Designing a small binder against the helical face of SecB

How does a small protein hold a surface that is partly oily and partly charged? This site on SecB, a preprotein translocase subunit from Bacteroidota, combines a largely nonpolar helical face, a protruding arginine, an extended loop and an exposed strand. A binder has to cover the nonpolar parts while replacing the hydrogen bonds that polar groups would otherwise make with water. All the complexes described here were models, and every binding outcome was a prediction rather than a measurement.

The target sequence was: MEKAAFTLTNYQFEKVNIDLTQHTSNDLLLDFDPKGAYINQESVYELTFVVTIFVQGQTAPFVLVQCKGWFNFENLSSYEAIPDYFYRNAIAILFPYVRAYVSLVTTQANVPGVIIPTLNLSGLEGSLKNNTTQK

The starting binder, 83 residues long, was: SITFTREELKELLEIFDERYVRLAREMREAFKNGDDSPETKRYFVDRLIAVSKIEQAIALELYPGDFNYPEGYYGNYHPRIRN

Folding the sequences together gives this model.
């Protein structure tokens, strides 16, 4: 069976917020929120990936980063033909850029650079698939 | 292509994680010393991305169905961050 080939063609950091008033300890927690949109006319998948970092016990974030990535498919017939492995792989492809960016911008903010741990985010596959719309 | 055992992949992941931490610390030291040019930022960011891509590929191989980490919970999952 021929696998659908896909490529990250571009990415963009749409929102970056660092609120140092919320950096009250180094006991930091992460939240991940992936969403997608398939653009039928262009055969392009748009992944919107929000990463939020907050101190445990706080509800307002220390860092919020919203990254958008665009993926082009080869040999994809339709939205319904998007294979399940795309969803976990798309997140895994975009994540290194987000992780590096968080380290950069927190270092530029003159705090010790935040290092998001290496995580197998394949468990977000179902969430992304369920939060994907067509345009 | 090269094939690694699960134990070898764990060692590789640890090696590259140590590399990422070292790069991040070196970047911080460079900025503290006033070396924060676009060239310096590009140097560190390119390497942080490259290391992170390798780590992500290894992590996908190690834990494809185990969800050994984080503890089998995603969505509102709150993993801890190392400084």
């Amino acid at each position: 069976m021929e696998k659908a080939a896909f490529t990250l063609t571009n990415y963009q950091f749409e929102k970056v917020n660092i609120d140092l008033t919320q950096h009250t300890s180094n006991d930091l927690l992460l939240d991940f929120d992936p969403k997608g949109a398939y653009i039928n006319q262009e055969s392009v998948y748009e992944l919107t990936f929000v990463v939020t970092i907050f101190v445990q016990g706080q509800t307002a974030p220390f860092v919020l980063v919203q990254c958008k990535g665009w993926f082009n498919f080869e040999n994809l017939s339709s939205y319904e033909a998007i294979p399940d492995y795309f969803y976990r792989n798309a997140i895994a492809i975009l994540f290194p850029y987000v992780r590096a960016y968080v380290s950069l911008v927190t270092t530029q903010a003159n705090v010790p650079g935040v290092i998001i741990p290496t995580l197998n985010l394949s468990g977000l596959e179902g969430s992304l698939k369920n939060n994907t719309t067509q345009k | 292509s090269i094939t690694f055992t699960r134990e070898e992949l764990k060692e590789l992941l640890e090696i590259f994680d140590e590399r990422y931490v070292r790069l991040a610390r070196e970047m911080r030291e460079a900025f503290k010393n006033g070396d924060d040019s676009p060239e310096t930022k590009r140097y560190f960011v390119d390497r942080l991305i490259a290391v992170s891509k390798i780590e992500q590929a290894i992590a996908l191989e190690l834990y494809p169905g185990d969800f050994n980490y984080p503890e089998g919970y995603y969505g509102n999952y709150h993993p801890r961050i190392r400084n």

Two binder helices lay across the site, and a strand near the binder's C-terminus ran beside the target's strand. Each variant was made from the running best, initially this starting binder, and compared with it. Replacements always refer to the binder.

The first variant was p.Ile49Pro + p.Arg82Gln. Ile49, in the second helix, rested against target Tyr97, while Arg82, in the terminal strand, had no lasting partner. It ranked lower. The binder moved, with Pro49 touching target Tyr97 and Ala100, and Gln82 reaching target Ile115 and the Gly113 backbone. Proline lacks the amide hydrogen a helix needs, so distortion was a plausible cause.

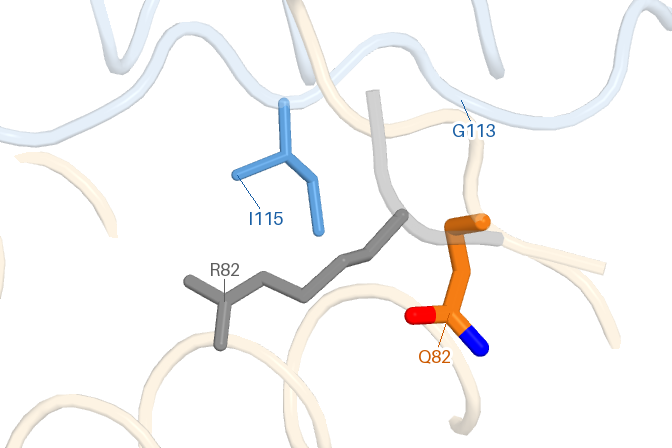
Here p.Arg82Gln is shown by target Gly113 and Ile115, with the old side chain gray, the new one orange and the target blue. Each close-up shows one of several predicted models, with close polar atoms joined by dashes; a bond that most other predictions lack is treated as absent in the text.

Next came p.Lys53Arg + p.Leu60Tyr + p.Phe67Asn + p.Arg80Lys. Lys53 touched target Pro96 and hydrogen-bonded to Tyr97, Leu60 covered target Ala92, Phe67 was free, and Arg80 formed a salt bridge with target Asp27. The ranking hardly changed. In a shifted complex, Tyr60 bonded to the backbone of target Arg88 and Ser122, perhaps offsetting the polar contacts lost at binder positions 53 and 80.

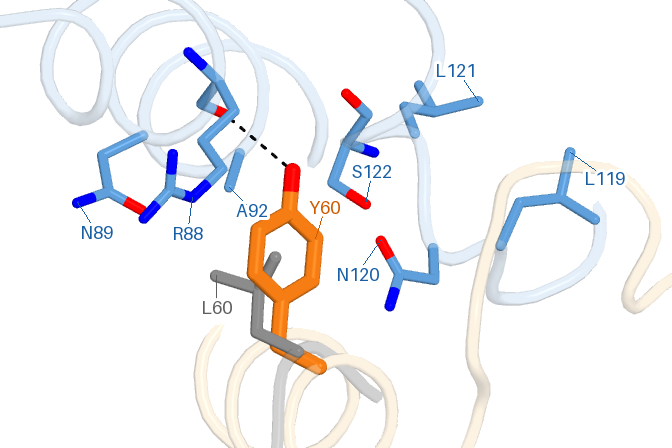
The p.Leu60Tyr site is shown with target Arg88, Ala92, Asn120 and Ser122.

The pair p.Tyr20Asp + p.Arg28Asn altered the first helix. Tyr20 lay against target Arg99 and Ile115 and hydrogen-bonded to Ser103 and the Arg99 backbone, while Arg28 leaned on target Thr107 and Pro112. This variant ranked far lower. Asp20 formed a salt bridge with target Arg99, but binder Asp17 lost its own, and Asn28 only grazed the surface. The new charge pair probably could not make up for the missing ring.

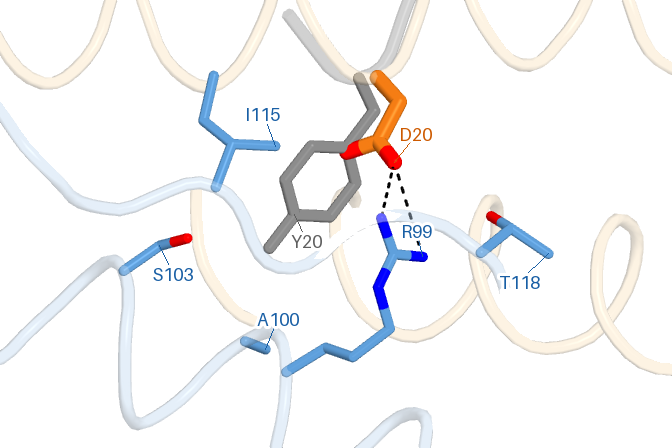
Target Arg99, Ser103 and Ile115 surround p.Tyr20Asp.

In p.Tyr63Asp + p.Tyr69Asp, two loop residues changed. Tyr63 had bonded through its backbone to target Asn120, and Tyr69 had touched target Leu119. The result was roughly level with the running best. Both contacts faded, suggesting that these rings contributed little.

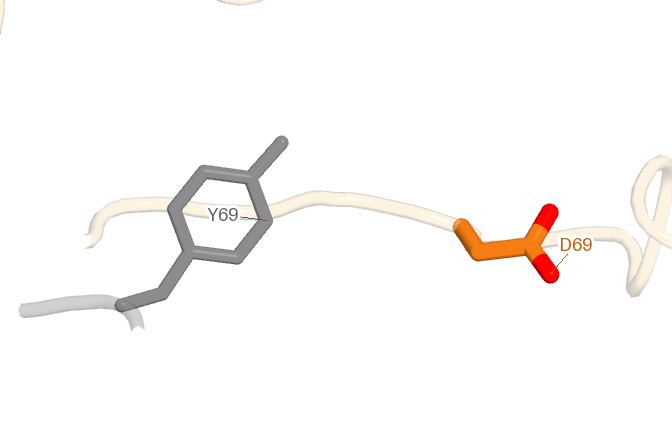
The p.Tyr69Asp site is shown, with no target residue close enough to draw.

The variant p.Asp17Tyr + p.Val45Ser + p.Phe67Arg + p.Arg82Lys replaced an acid paired with target Arg99, a valine touching target Leu104, and two unengaged residues. It ranked about the same. The contacts from positions 17 and 45 weakened or vanished, while Lys82 paired its backbone with that of target Leu30. Either the lost contacts were dispensable or the strand pairing compensated.

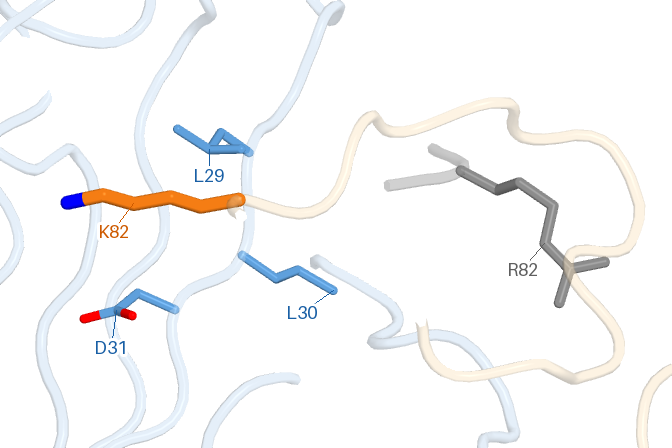
Target Leu29, Leu30 and Asp31 appear beside p.Arg82Lys.

With p.Tyr20Arg + p.Ser52Leu + p.Glu55His + p.Tyr69His, three residues bonded to target Arg99 changed together: Tyr20, Ser52 and Glu55. Tyr69 had been touching target Leu119. The design ranked lower. It settled differently, with Arg20 against target Ile115, Leu52 against Arg99 and Ala100, and His55 keeping a bond to Thr118. Stripping polar partners from the target's arginine while adding a positive charge nearby was probably unfavorable.

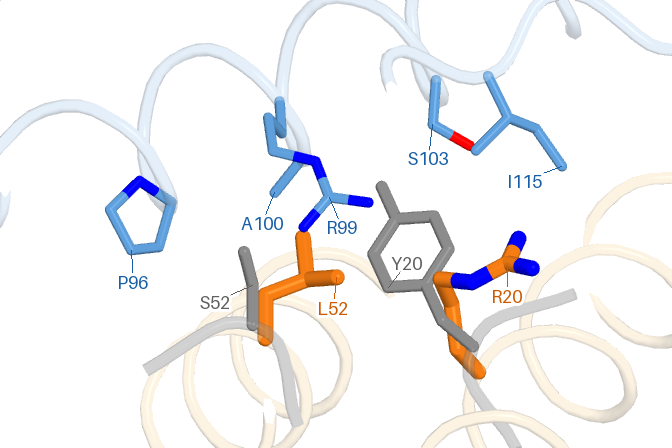
Both p.Tyr20Arg and p.Ser52Leu are shown near target Pro96, Arg99, Ala100 and Ile115.

Then came p.Tyr20Phe + p.Leu48Gln + p.Glu55Phe + p.Arg82Gly. Tyr20 and Glu55 flanked target Arg99, Leu48 brushed target Ala100, and Arg82 was free. This too ranked lower. In the displaced binder, Phe20 kept the ring contacts, Gln48 bonded to target Ser103, and Phe55 lay against target Thr118 and Leu119. Losing the Glu55 salt bridge without supplying another acid may have mattered, as may the loosened contacts of binder Arg80.

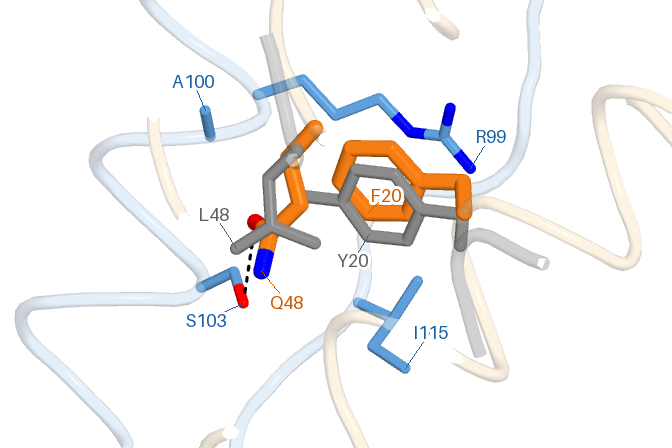
Target Arg99, Ala100, Ser103 and Ile115 are drawn around p.Tyr20Phe and p.Leu48Gln.

The combination p.Met27Leu + p.Tyr77Trp + p.Arg80Met + p.Asn83Ile involved Met27, which covered target Leu104 and Thr107, and Arg80, which paired with target Asp27. Neither Tyr77 nor Asn83 had a regular partner. The ranking stayed essentially unchanged. Leu27 preserved the methionine's contacts and, as the binder shifted, Trp77 settled among target Leu28, Leu30, Val114 and Pro117. That burial may have balanced the lost Arg80 salt bridge.

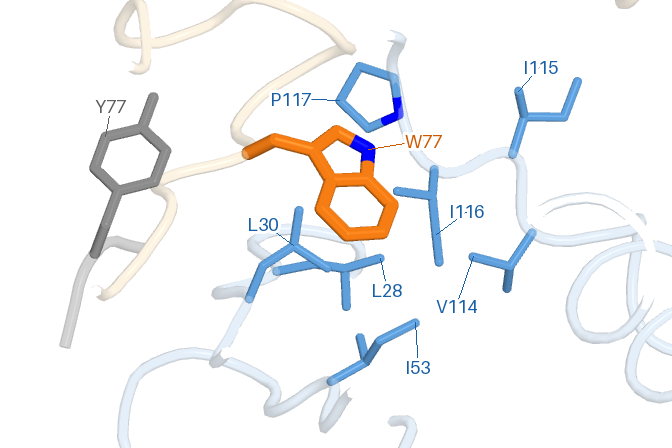
The p.Tyr77Trp site is shown with target Leu28, Leu30, Val114, Ile116 and Pro117.

In p.Met27Tyr + p.Glu55Trp, aromatic rings replaced the methionine over target Leu104 and the glutamate bonded to target Arg99 and Thr118. The variant ranked much lower. Tyr27 gained a bond to target Gln108 and Trp55 spread along target Thr118 to Asn120, but the binder moved and both its Asp17 and Glu55 salt bridges disappeared. The bulky rings may have pushed the helices out of place.

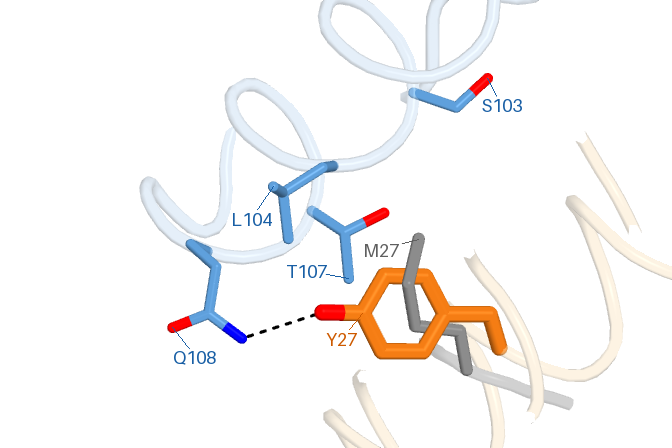
Target Ser103, Leu104, Thr107 and Gln108 are shown around p.Met27Tyr.

The next set was p.Arg28Glu + p.Ile49Val + p.Ser52Arg + p.Ala59Met. The old residues had contacted target Thr107 and Pro112, Tyr97, Pro96 and Arg99, and Asn120, respectively. It ranked far lower, and the model gave no reliable placement for the binder. New contacts could not be assigned, although repulsion between binder Arg52 and target Arg99 was a reasonable suspicion.

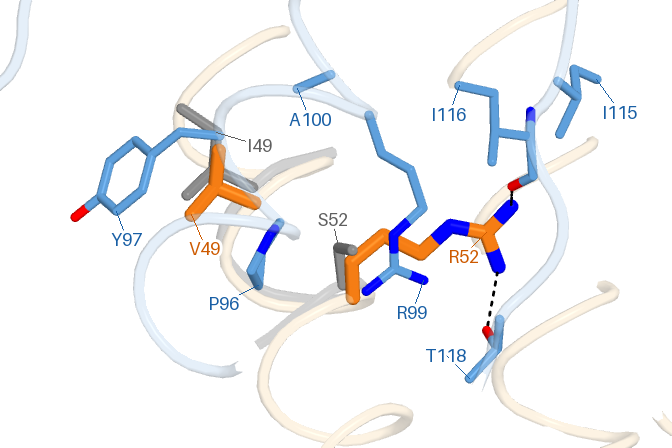
Both p.Ser52Arg and p.Ile49Val appear with target Pro96, Tyr97, Arg99 and Ala100.

The pair p.Tyr69Pro + p.Pro79Glu changed the loop tyrosine on target Leu119 and a strand proline on target Leu30. It ranked on a par with the running best. Pro69 made no lasting contact, again suggesting that the tyrosine was expendable. Glu79 touched target Leu30 and Pro117 without evident benefit.

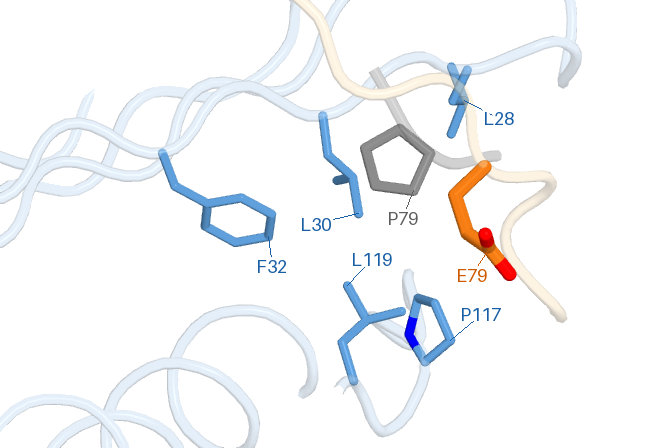
Target Leu28, Leu30, Phe32 and Pro117 are drawn near p.Pro79Glu.

For p.Val21Ile + p.Arg28His + p.Ala59Asn + p.His78Tyr, the earlier contacts were Val21 with target Ile115, Arg28 with target Thr107 and Pro112, and the Ala59 backbone with target Asn120. His78 had none. The variant ranked lower. His28 drew back, but Ile21 and Tyr78 both touched target Ile115, and Asn59 bonded to the target's Leu119 backbone. These contacts did not clearly explain the decline.

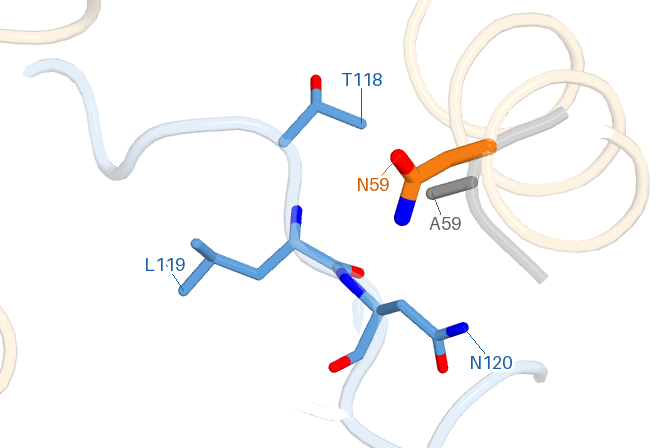
The p.Ala59Asn site is shown beside target Thr118, Leu119 and Asn120.

The variant p.Ser52Asp + p.Glu55Leu + p.Glu61Leu + p.Pro79Thr changed the serine and glutamate bonded to target Arg99, the unengaged Glu61, and the proline on target Leu30. It ranked higher and became the running best, with all four replacements carried forward. Asp52 formed a salt bridge with target Arg99, Leu55 rested on Thr118, Thr79 touched Leu30 and Pro117, and Leu61 stayed free. Binder Asp17 lost its salt bridge and Tyr20 its hydrogen bonds. Position 52 may have been a better place for the acid, though no replacement was tested alone.

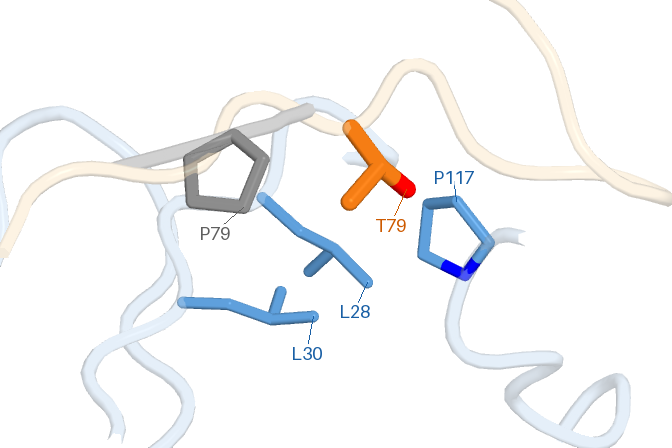
Target Leu28, Leu30 and Pro117 are shown by p.Pro79Thr.

On that background, p.Val21Ala + p.Ile49Phe shrank the residue against target Ile115 and enlarged the one against target Pro96 and Tyr97. The ranking fell sharply. Ala21 hardly reached its partner. Phe49 kept the isoleucine's contacts, but binder Lys53 lost its hold on the same two residues, suggesting that the ring crowded out its neighbor.

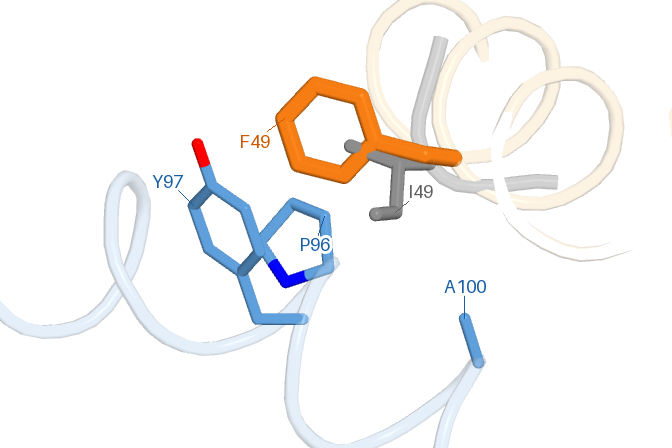
The p.Ile49Phe site is drawn with target Pro96, Tyr97 and Ala100.

Next was p.Ala59Leu + p.Asn76Gly. Ala59 touched and hydrogen-bonded to target Asn120, and Asn76, in a loop, touched target Pro112. This variant ranked higher, so both replacements entered the running best. Leu59 lay against target Asn120 without the hydrogen bond, and Gly76 only skimmed target Asn26. Binder Tyr74 gained contact with target Ile116, and binder Asp66 paired with the Gly123 backbone, while binder Val21 left Ile115. Leucine may have fitted the target's loop better, or glycine may have eased the turn between the binder's strands.

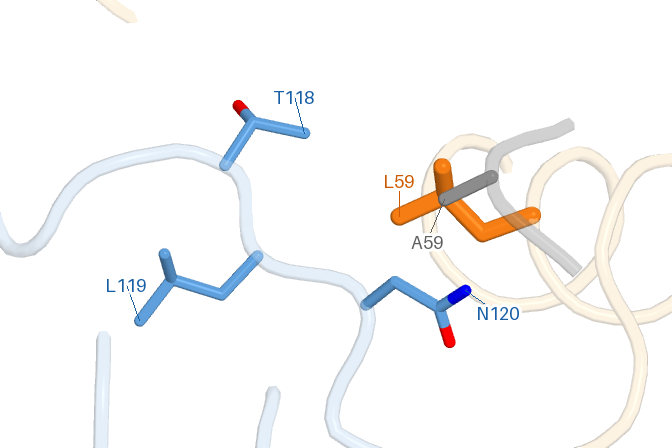
Target Thr118, Leu119 and Asn120 appear alongside p.Ala59Leu.

In p.Leu13Tyr + p.Gly65Leu + p.Tyr69Phe + p.Tyr77Phe, Leu13 had grazed target Thr118, the Gly65 backbone had bonded to target Ser122, and Tyr69 had touched target Leu119. Tyr77 by now sat among target Asn26, Leu28 and Val114, bonding to His23 and the Pro112 backbone. The design ranked far lower. Tyr13 stayed marginal and Phe69 moved to target Asn120 and Leu121, while Leu65 and Phe77 lost their predecessors' hydrogen bonds. Losing the hydroxyl at 77 or the glycine's flexibility could each have contributed.

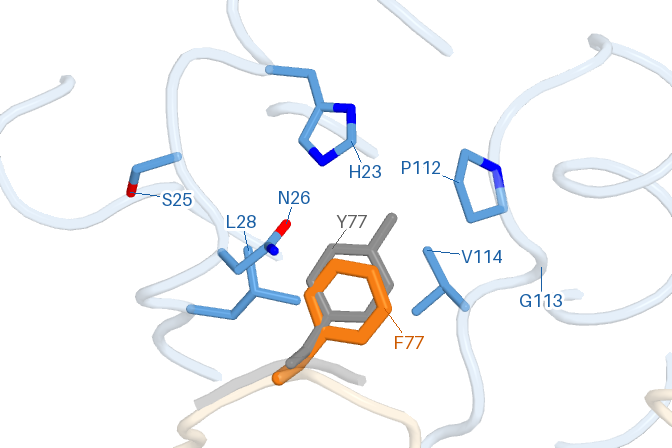
Target His23, Asn26, Leu28, Pro112 and Val114 surround p.Tyr77Phe.

The pair p.Arg28Ala + p.Val45Met replaced the arginine on target Thr107 and Pro112 and the valine on target Leu104. There was no appreciable change in rank. Ala28 gave up most of its contact, while Met45 reached target Ala100, Tyr101 and Leu104. The effects may have cancelled, or Arg28 may have mattered little.

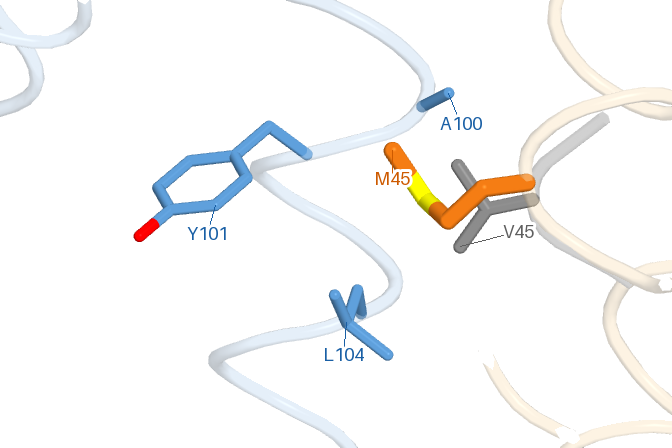
The p.Val45Met site is shown with target Ala100, Tyr101 and Leu104.

Then came p.Tyr20Glu + p.Ile49Trp + p.Asp52Gln + p.Tyr74Trp. Tyr20 covered target Arg99 and Ile115, Ile49 met Pro96 and Tyr97, and Asp52 paired with Arg99. Tyr74, in the first strand, bonded to target Arg99 and Thr118 while lying along Ile115 to Pro117. The variant ranked much lower. Glu20 took over the salt bridge but left target Ile115, Gln52 bonded to the Ala100 backbone, Trp49 left Pro96, and Trp74 made no hydrogen bonds. Disrupting the arrangement around the target's arginine was the likely cost.

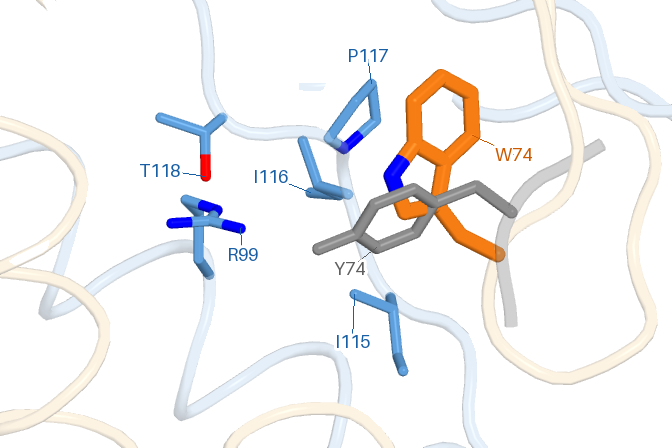
Target Arg99, Ile115, Pro117 and Thr118 are drawn around p.Tyr74Trp.

The set p.Asp17Thr + p.Gln56Tyr + p.Tyr63Gln + p.Arg80Phe changed residues hydrogen-bonded to target Thr118, Leu119, Asn120 and Gln56, respectively. Binder Gln56 also touched target Ala92 and Pro96. It ranked lower. Thr17 and Gln63 disengaged, Phe80 retained the backbone pairing, and Tyr56 reached target Phe95 and Leu121. Binder Asp52, Leu55 and Leu59 each lost contact, so the larger ring may have unseated the second helix.

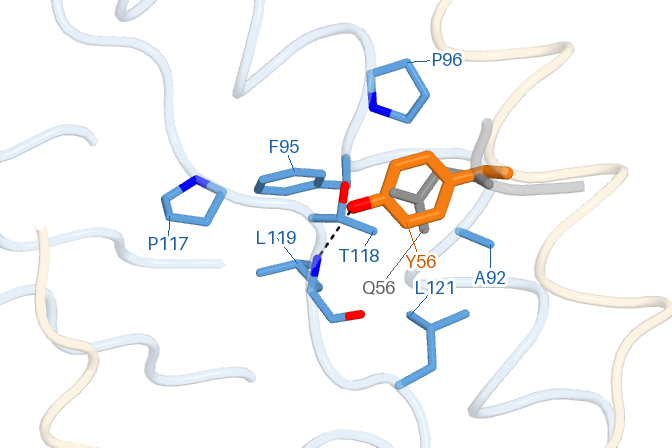
The p.Gln56Tyr site is shown among target Ala92, Phe95, Pro96, Leu119 and Leu121.

The best design overall carried p.Ser52Asp + p.Glu55Leu + p.Ala59Leu + p.Glu61Leu + p.Asn76Gly + p.Pro79Thr. It ranked far higher than the starting binder in predicted binding, and its interface was modeled with confidence.

Its sequence was: SITFTREELKELLEIFDERYVRLAREMREAFKNGDDSPETKRYFVDRLIAVDKILQAILLLLYPGDFNYPEGYYGGYHTRIRN

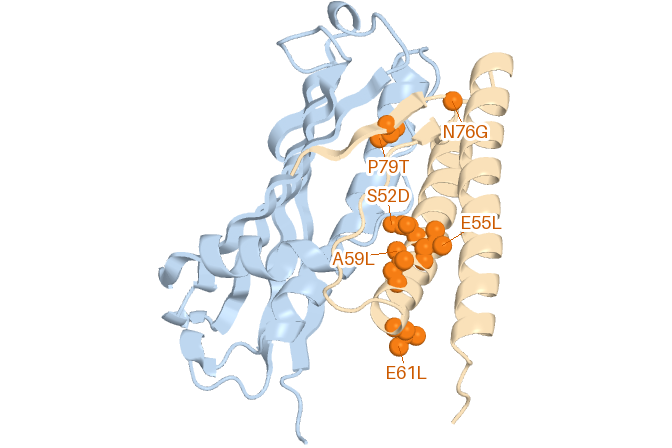
The final complex is shown with the target pale blue, the binder pale orange and the side chains that differ from the start as orange spheres.

Since every variant combined replacements, preferences at single positions remained inferences. The predictions favored surrounding target Arg99 with an acid at binder position 52 and tyrosines at 20 and 74. Along the target's helix, they favored moderately sized nonpolar residues, with binder Ile49 against Pro96 and Tyr97 and methionine or leucine at binder position 27 against Leu104, where binder Phe31 also sat. Against the target's loop at Thr118 to Asn120, they favored leucines at binder positions 55 and 59, with Gln56 between them.

At the target's strand, the favored design paired the backbone of binder residues 78, 80 and 82 with target Asn26, Leu28 and Leu30. It also kept binder Tyr77 bonded to target His23, next to a glycine at 76, and retained binder Gly65 beside target Ser122. Binder positions 63, 67 and 69 appeared more forgiving, at least in the starting design.

The predictions argued against charged replacements for binder Tyr20, a positive charge at 52, proline or large rings at 49, and aromatic rings at 55 or 56. They generally favored side chains that fitted without displacing their neighbors over larger ones that simply touched more of SecB.